# A nanobody against a Bacillota N-acetyltransferase domain protein

The target is an N-acetyltransferase domain-containing protein from Bacillota.

Target sequence: MVENFVIVPLTTEDREQACRVFEQTIPEAFAAEGLGHLIEDIREEVDGKRKLVNAALGAASSSDPHGKGKTAGESPVLFLVAKIGREVVGTISYGPCGKETRDCTRNALDEVGELGSLYVLPAYQGQGIGAALIEAMAKALQERGIERFCLDSGYKRAQQKWLRKFGEPYVVAKDYWGPGQDHMVWLCQVGDYVVRR

The site combines acidic residues (Glu33, Glu40, Asp41, Glu44, Glu45, Glu100, Asp103 and Asp152) with a nonpolar group (Ala29, Phe30, Leu35 and Leu38) and a loop carrying Tyr176 and Trp177.

Starting nanobody: DVQLVESGGGVVQPGGSLRLSCVASGYTVGLLSMGWYRQAPGKEREKVAHIDRDGNTYYADSAKGRFTISRDESKNTVYLQMNSLRPEDTAAYYCRAFAYGIIKEYWGQGTLVTVSS

Folding the sequences together gives this model.
């Protein structure tokens, strides 16, 4: 039932359920690559997302939500969750550019925040929740006066989806991950992805 | 294109020291989780140590207190300093890198460490 979900900012009450999304989706991503047996690597990736959730919750308790005293190149950390009833079924984040984006763009986008942590529970995939998460984040960014975001992917399936949604990449780092495995970075205007009502 | 090349293996007496090096080519070692594994004859491969993308280090119990993993991003190199070597440390040592963004594992060809009198 696609119409029963809502998208809201992450709160402390959502922490464990957001982490459960990571715990279910990340192992499936590894398994899809034939690497589901790499338990320690999976745990390390999940732990990385837990740290990002904690950083977002810590930033929400800060008295400076717009980053008045922030250092150059840092963006706020924001997390949204998609919920059905009390269950978190999807996530999206916004924060400072990751290492791959910085490397591929030679730090040209250091002052542009990056969308990431876009996960939807397997049972709820293919129902428009991912697109709704992106649109909700764009609206949240617009409300904060943020005009641009970036995102990246080295994963071919995601690249195909993002080429259709976002168009031509800002950078294509050819063979970045090995022969035939490019890394792509998109730079987007927030206003292009805000749904008007 | 990631390639990993190990060096620094050799023959050493018990109690001696060796420093293994793993030079990465293709991109910066700070983008990857990097580690050292070993395989002794007739035994399964086992992790010795790894360093994550944030610089945190992790050690197998057999390595704690004797081995140190470190990273020098300016040389695109990860090291394993092995002190107080024992005959049971005799193995082929392999450098491993892991890229979480594409869920991909990279291995070096290995370097042999022999601890014997």
């Amino acid at each position: 039932m696609v119409e029963n979900f809502v998208i809201v900012p992450l709160t402390t009450e959502d922490r464990e359920q957001a982490c459960r999304v990571f715990e279910q989706t990340i192992p499936e991503a590894f398994a899809a690559e034939g690497l589901g047996h790499l338990i320690e690597d999976i745990r390390e990736e999940v732990d990385g997302k837990r740290k990002l959730v904690n950083a977002a919750l810590g930033a929400a308790s800060s008295s400076d939500p717009h980053g008045k005293g922030k250092t150059a190149g840092e963006s706020p950390v924001l997390f949204l969750v998609a919920k059905i009833g009390r269950e978190v079924v999807g996530t999206i984040s916004y924060g400072p550019c990751g290492k791959e984006t910085r490397d591929c763009t030679r730090n040209a986008l250091d002052e542009v925040g990056e969308l990431g942590s876009l996960y939807v529970l397997p049972a709820y995939q293919g129902q428009g929740i991912g697109a709704a998460l992106i649109e909700a984040m764009a609206k949240a960014l617009q409300e904060r006066g943020i005009e641009r975001f970036c995102l990246d992917s080295g994963y071919k399936r995601a690249q195909q989806k993002w080429l259709r949604k976002f168009g031509e990449p800002y950078v294509v780092a050819k063979d970045y991950w090995g022969p035939g495995q490019d890394h792509m970075v998109w730079l987007c205007q927030v206003g292009d992805y805000v749904v008007r009502r | 294109d990631v390639q990993l090349v190990e060096s620094g293996g050799g023959v050493v007496q018990p109690g001696g020291s060796l420093r293994l090096s793993c030079v990465a080519s293709g991109y910066t070692v700070g983008l990857l989780s990097m580690g050292w594994y070993r395989q002794a004859p007739g035994k399964e491969r086992e992790k010795v140590a790894h360093i994550d993308r944030d610089g945190n280090t992790y050690y197998a119990d057999s390595a704690k207190g004797r081995f140190t993993i470190s990273r020098d991003e300016s040389k695109n190199t990860v090291y394993l300093q092995m002190n107080s070597l024992r005959p049971e440390d005799t193995a082929a040592y392999y450098c491993r890198a892991f890229a979480y963004g594409i869920i991909k594992e990279y291995w070096g060809q290995g370097t042999l460490v022999t601890v014997s009198s």

Numbering runs sequentially along each chain, without an antibody scheme. Changed residues belong to the binder, and the partners they contact belong to the target. Every structure and binding outcome here is computed, not measured. Each design is built on and compared with the baseline, the best design so far.

## R53Q + Y100N + K104N

In CDR2, Arg53 forms a salt bridge with Glu100 and a backbone hydrogen bond with Lys99. In CDR3, Tyr100 contacts Phe30, Asp41, Glu44 and Glu45, and Lys104 hydrogen-bonds to Gln181. Predicted binding is far weaker, and no reliable pose emerges. Removing two positive charges facing an acidic site may contribute.

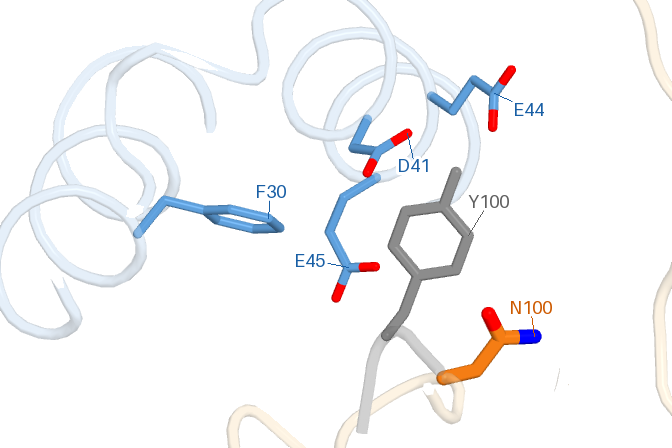
Y100N with target Phe30, Asp41, Glu44 and Glu45, showing the old side chain in gray, the new in orange and target residues in blue. Each close-up shows one of several predicted models, with close polar atoms joined by dashes; the discussion ignores those that don't recur across predictions.

## L32F + G101R

Leu32 in CDR1 only grazes Trp177, as Gly101 in CDR3 does Tyr155. This design outperforms the start in silico and becomes the baseline. Both new side chains rest against Trp177, and Arg101 forms salt bridges with Glu100 and Asp152. Added burial and charge pairing probably outweigh binder Tyr100's loss of contact with Phe30 and Asp41.

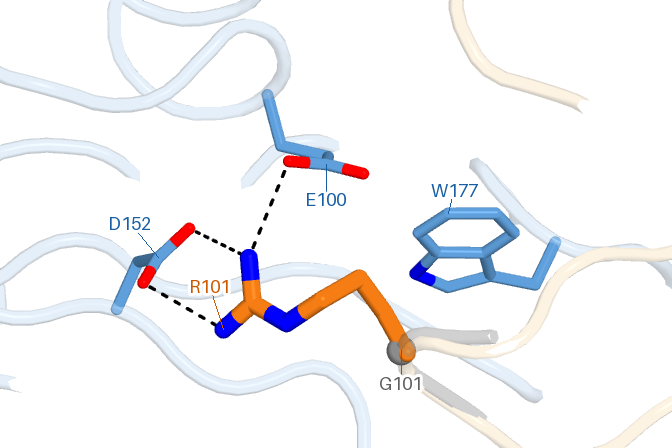
G101R with target Glu100, Asp152 and Trp177.

## Y100L + I103P + K104I

Within CDR3, Tyr100 now lies against Glu45, Ile103 covers Ala29, Phe30, Glu33 and Leu35, and Lys104 bonds to Gln181. The combination is predicted to be severely damaging. Leu100 makes only glancing contacts, Pro103 trades Ala29 for Tyr155, and Ile104 touches Gln181 without a hydrogen bond. Proline may also distort the loop.

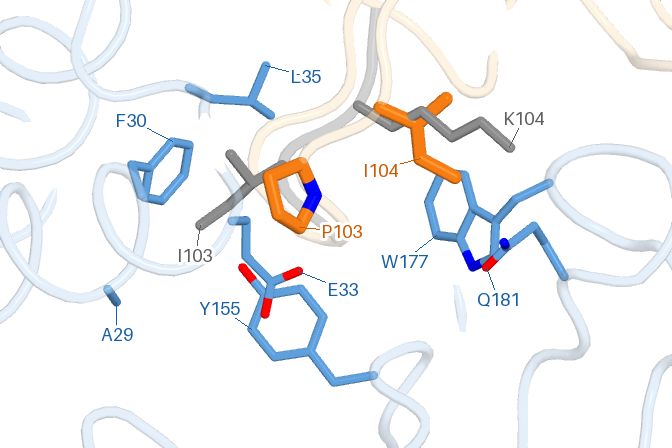
I103P and K104I with target Ala29, Phe30, Glu33, Leu35, Tyr155, Trp177 and Gln181.

## R53N + F98K

Arg53 pairs with Glu100, while Phe98 in CDR3 sits against Phe30, Leu38 and Asp41. The design scores far below the baseline and cannot be placed with confidence. Asparagine cannot keep the salt bridge, and lysine is probably a poor substitute for a ring beside nonpolar residues, even with Asp41 nearby.

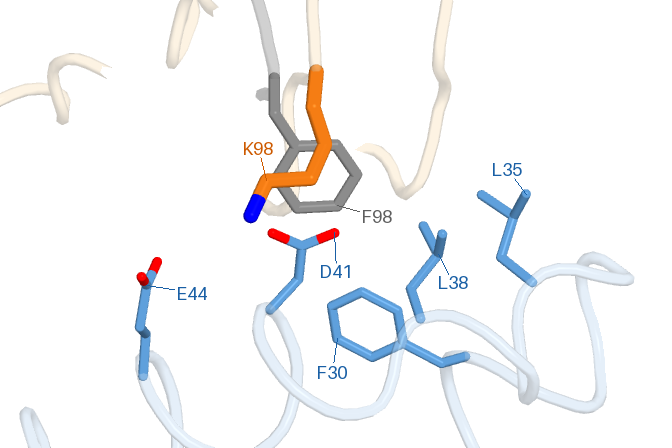
F98K with target Phe30, Leu35, Leu38, Asp41 and Glu44.

## G30P + Y100W + E105G

Gly30 in CDR1 makes a backbone hydrogen bond to Lys99. In CDR3, Tyr100 contacts Glu45 and Glu105 brushes Leu35 and Leu38. The result is a much poorer predicted binder with no dependable pose. Proline restricts the backbone, tryptophan adds bulk and glycine adds flexibility, any of which could unsettle the loops.

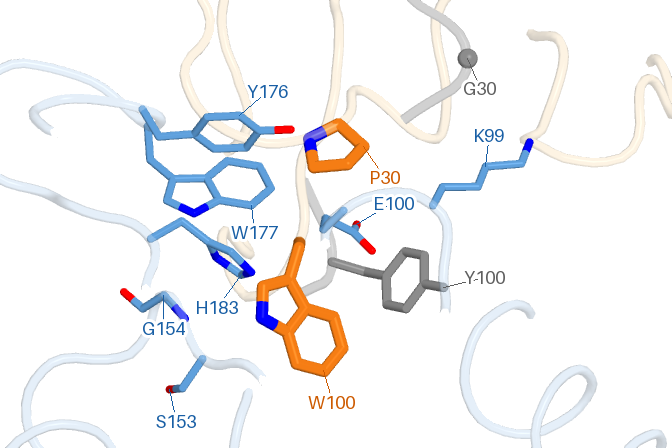
Y100W and G30P laid onto the earlier design's pose, with target Lys99, Glu100, Tyr176, Trp177 and His183.

## G30H + F98I + R101Y

Gly30 bonds to Lys99, Phe98 contacts Phe30, Leu38 and Asp41, and Arg101 bridges Glu100 and Asp152. The design underperforms in silico. His30 merely skims Asp103, and Ile98 keeps only Asp41. Tyr101 hydrogen-bonds to Asp152 and reaches Ser153 and His183, but this apparently fails to offset the lost salt bridges and nonpolar contacts.

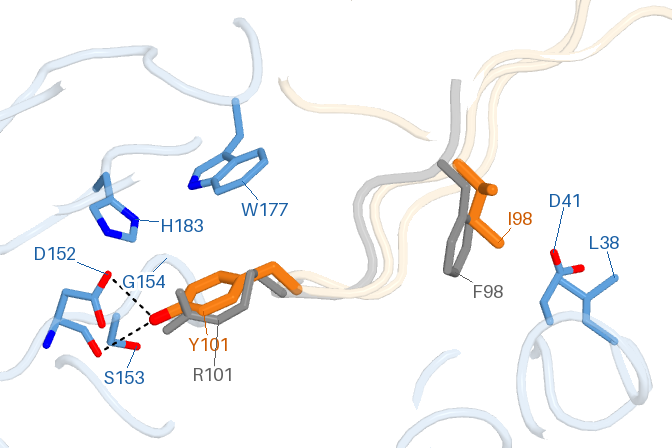
R101Y and F98I with target Leu38, Asp41, Asp152, Ser153, Trp177 and His183.

## L31Y + H50Y + R96K

Leu31 in CDR1 lies against Lys99, Glu100 and Tyr176. His50 in CDR2 hydrogen-bonds to Glu44, and Arg96 in CDR3 pairs with Asp41. Together the changes are predicted to be highly damaging. Lys96 preserves the salt bridge, but Tyr31 retains only Lys99 and Tyr50 loses the hydrogen bond, suggesting that the larger rings fit poorly.

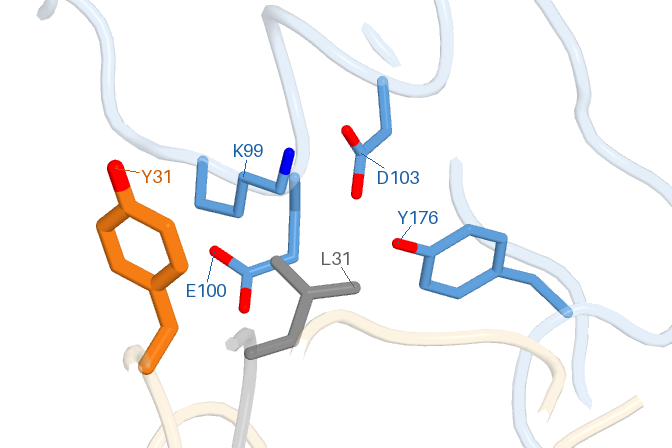
L31Y with target Lys99, Glu100, Asp103 and Tyr176.

## L31F + D52K

Leu31 contacts Lys99, Glu100 and Tyr176, while Asp52 in CDR2 sits near the like-charged Glu44. Predicted binding is weaker. Phe31 exchanges Glu100 for Asp103 and Trp177, and Lys52 approaches Glu44 without forming a salt bridge. These contacts do not explain the decline.

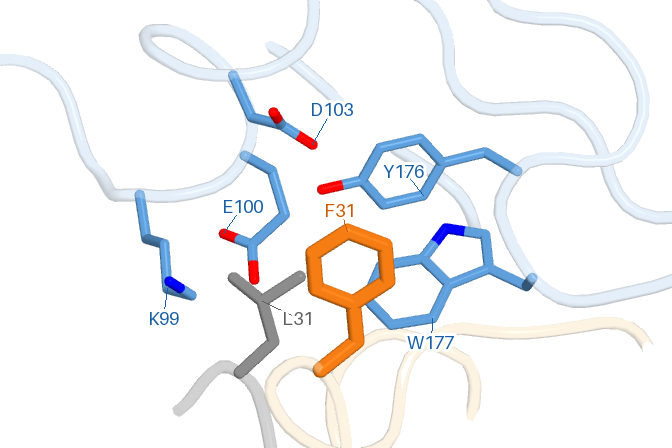
L31F with target Lys99, Glu100, Asp103, Tyr176 and Trp177.

## D52N + Y100A

Asp52 is still close to Glu44, and Tyr100's ring rests on Glu45. The pair is predicted to be advantageous and joins the baseline. Asn52 has no persistent partner and Ala100 hardly reaches Glu45. Elsewhere, binder Leu31 shifts toward Trp177 and binder His50 loses its bond to Glu44. Relief of charge repulsion may help, as may shedding a ring that had few contacts left.

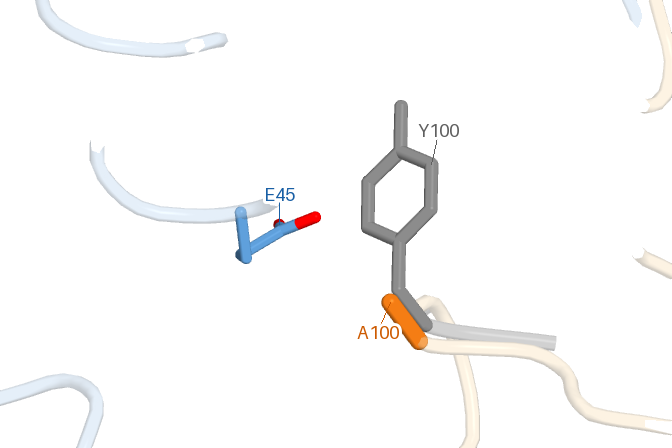
Y100A with target Glu45.

## R53L + R101Y

Both arginines form salt bridges with Glu100, and Arg101 also engages Asp152 and Trp177. This design scores below the baseline. Leu53 makes no lasting contact, while Tyr101 hydrogen-bonds to Asp152 and touches Ser153, Trp177 and His183. Neutral side chains seem to serve this acidic patch less well.

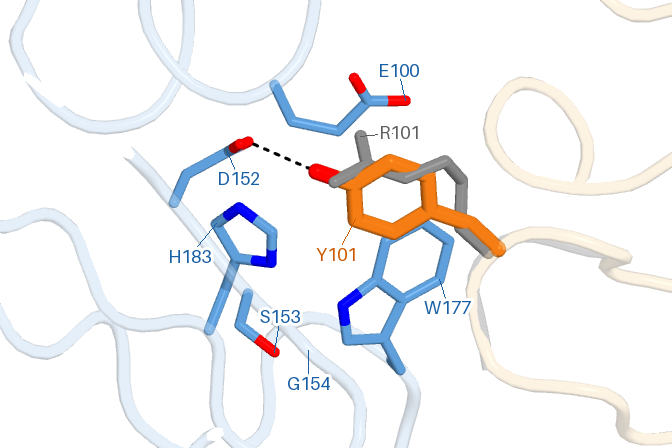
R101Y with target Glu100, Asp152, Ser153, Trp177 and His183.

## G26D + I103V + K104E

Gly26 in CDR1 lightly touches Gly178 and Pro179. Ile103 spans Ala29, Phe30, Glu33, Leu35 and Tyr155, and Lys104 leans on Gln181. The variant is a poorer predicted binder. Asp26 meets Pro179 and Glu104 hydrogen-bonds to Gln181, but the shorter Val103 loses Ala29 and Leu35. Reduced packing and added negative charge are both plausible costs.

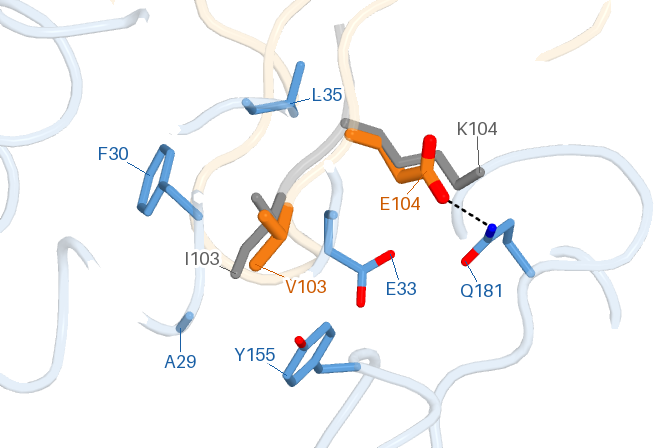
I103V and K104E with target Ala29, Phe30, Glu33, Leu35, Tyr155 and Gln181.

## A100T + E105W

Ala100 has slight contact with Glu45, and Glu105 now lies against Leu35 and Leu38. The design underperforms by a wide margin in silico. Both replacements keep the same partners, although binder Ile103 loses Tyr155. The contacts leave so large a drop unexplained, but extra bulk may strain CDR3.

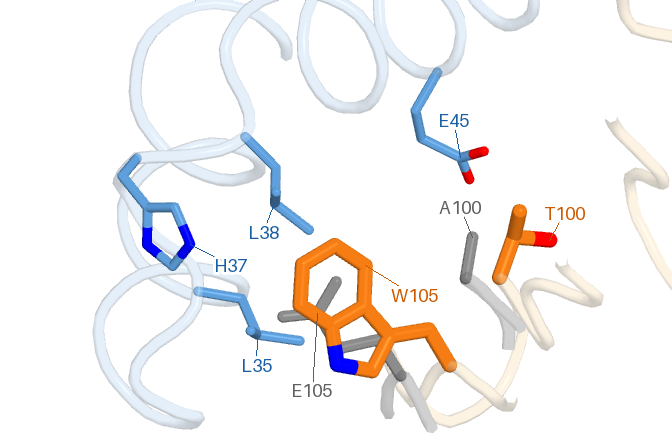
E105W and A100T with target Leu35, His37, Leu38 and Glu45.

## F98T + I102V + Y106M

In CDR3, Phe98 contacts Phe30, Leu38 and Asp41, Ile102 sits on Gly154 and Trp177, and Tyr106 grazes Trp177. These changes are predicted to be damaging. Val102 keeps both partners, Met106 has none, and Thr98 makes only a hydrogen bond to Asp41. As with isoleucine at 98, losing Phe30 and Leu38 is a likely cost.

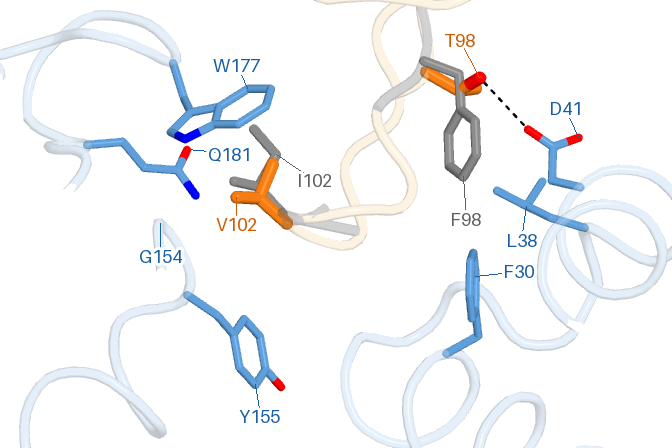
I102V and F98T with target Phe30, Leu38, Asp41, Gly154, Trp177 and Gln181.

## L31V + I102T + Y106F

Leu31 rests against Tyr176 and Trp177, Ile102 against Gly154 and Trp177, and Tyr106 just reaches Trp177. Predicted binding is weaker than the baseline's. Val31 and Thr102 retain their partners, but Phe106 makes no stable contact and binder Phe98 loses Leu38. The smaller side chains may bury less of Trp177.

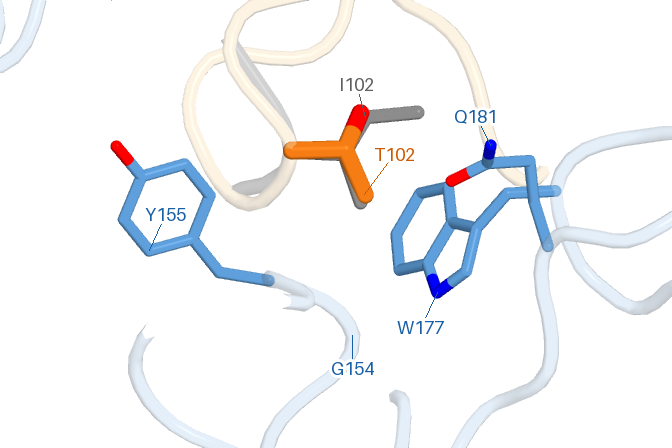
I102T with target Gly154, Tyr155, Trp177 and Gln181.

## Y27N + T28K + E105L

In CDR1, Tyr27 skims Trp177 and Gly178, and Thr28 has no regular partner. Glu105 contacts Leu35 and Leu38. This design scores above the baseline and replaces it. Asn27 and Lys28 make little or no contact, while Leu105 keeps both leucines. Leucine plausibly suits these nonpolar neighbours without tryptophan's bulk, and the more positive net charge may also help.

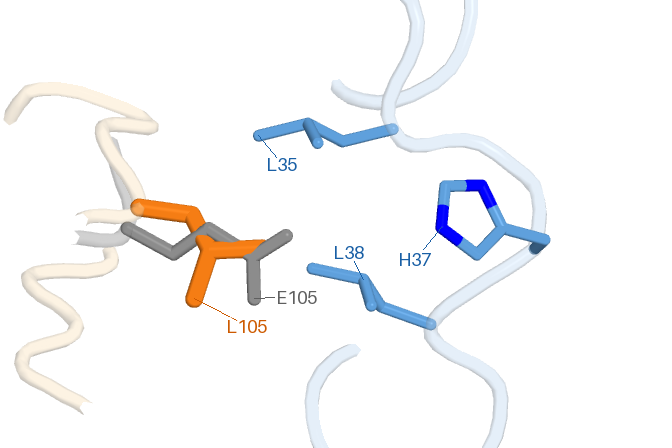
E105L with target Leu35, His37 and Leu38.

## R53L + R101H + I102S

Arg53 pairs with Glu100, Arg101 pairs with Glu100 and Asp152, and Ile102 contacts Gly154, Trp177 and Gln181. The outcome is a poorer predicted binder. Leu53 again finds no partner, Ser102 keeps only Trp177, and His101 hydrogen-bonds to Asp152 but forms no salt bridge. Lost charge pairing and thinner packing are the likely causes.

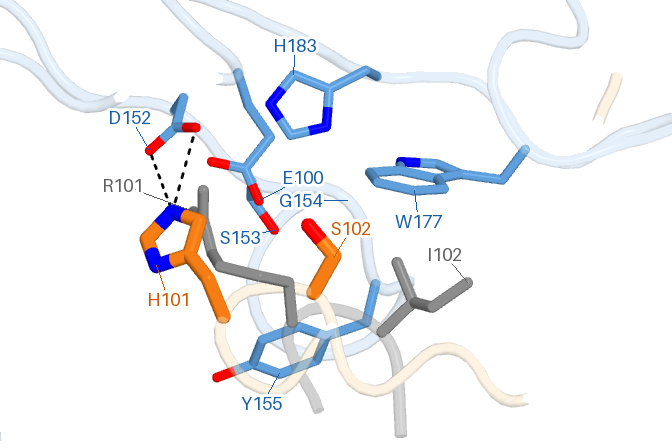
R101H and I102S with target Glu100, Asp152, Gly154, Trp177 and His183.

## N52H + I102S

Asn52 has marginal contact with Glu44, and Ile102 lies against Gly154, Trp177 and Gln181. The pair underperforms in silico. His52 has no consistent partner, and Ser102 keeps Gly154 and Trp177 but loses Gln181. Every smaller residue tried at 102 accompanies a decline, suggesting that isoleucine's nonpolar bulk matters.

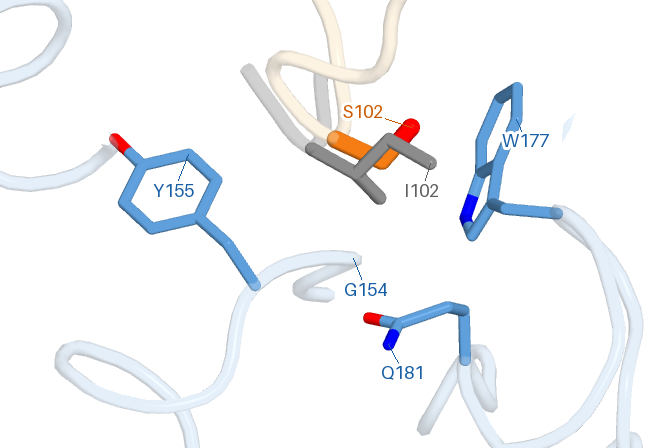
I102S with target Gly154, Tyr155, Trp177 and Gln181.

## What this target wants from a binder

The best design carries Y27N + T28K + L32F + D52N + Y100A + G101R + E105L. It scores far above the start, and its interface is predicted with confidence.

Final nanobody: DVQLVESGGGVVQPGGSLRLSCVASGNKVGLFSMGWYRQAPGKEREKVAHINRDGNTYYADSAKGRFTISRDESKNTVYLQMNSLRPEDTAAYYCRAFAARIIKLYWGQGTLVTVSS

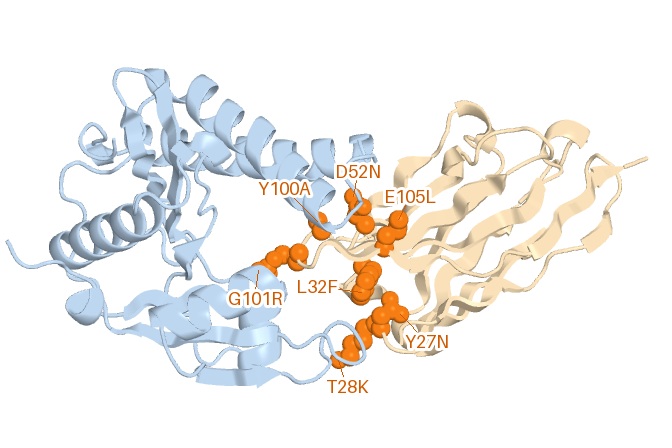
The final complex, with the target in pale blue, the binder in pale orange and side chains that differ from the start as orange spheres.

Since changes always come in groups, individual preferences are inferences. The predictions favor positive side chains facing the target's acids: Lys47 at Glu40, Arg96 at Asp41, Arg53 at Glu100, and Arg101 at both Glu100 and Asp152.

They also favor well-fitted nonpolar side chains in two places. Binder Leu31, Phe32, Ala99 and Ile102 surround target Trp177. Binder Phe98, Ile103 and Leu105 cover the target patch of Ala29, Phe30, Leu35 and Leu38. Facing the target's Glu44 and Glu45, a neutral asparagine at 52 and a small alanine at 100 fare best.

The predictions argue against neutralizing Arg53 or Arg101, shrinking Phe98, Ile102 or Ile103, and placing proline at 30 or 103. Aromatic rings at 31 and tryptophan at 100 or 105 also appear only in poorer predicted binders.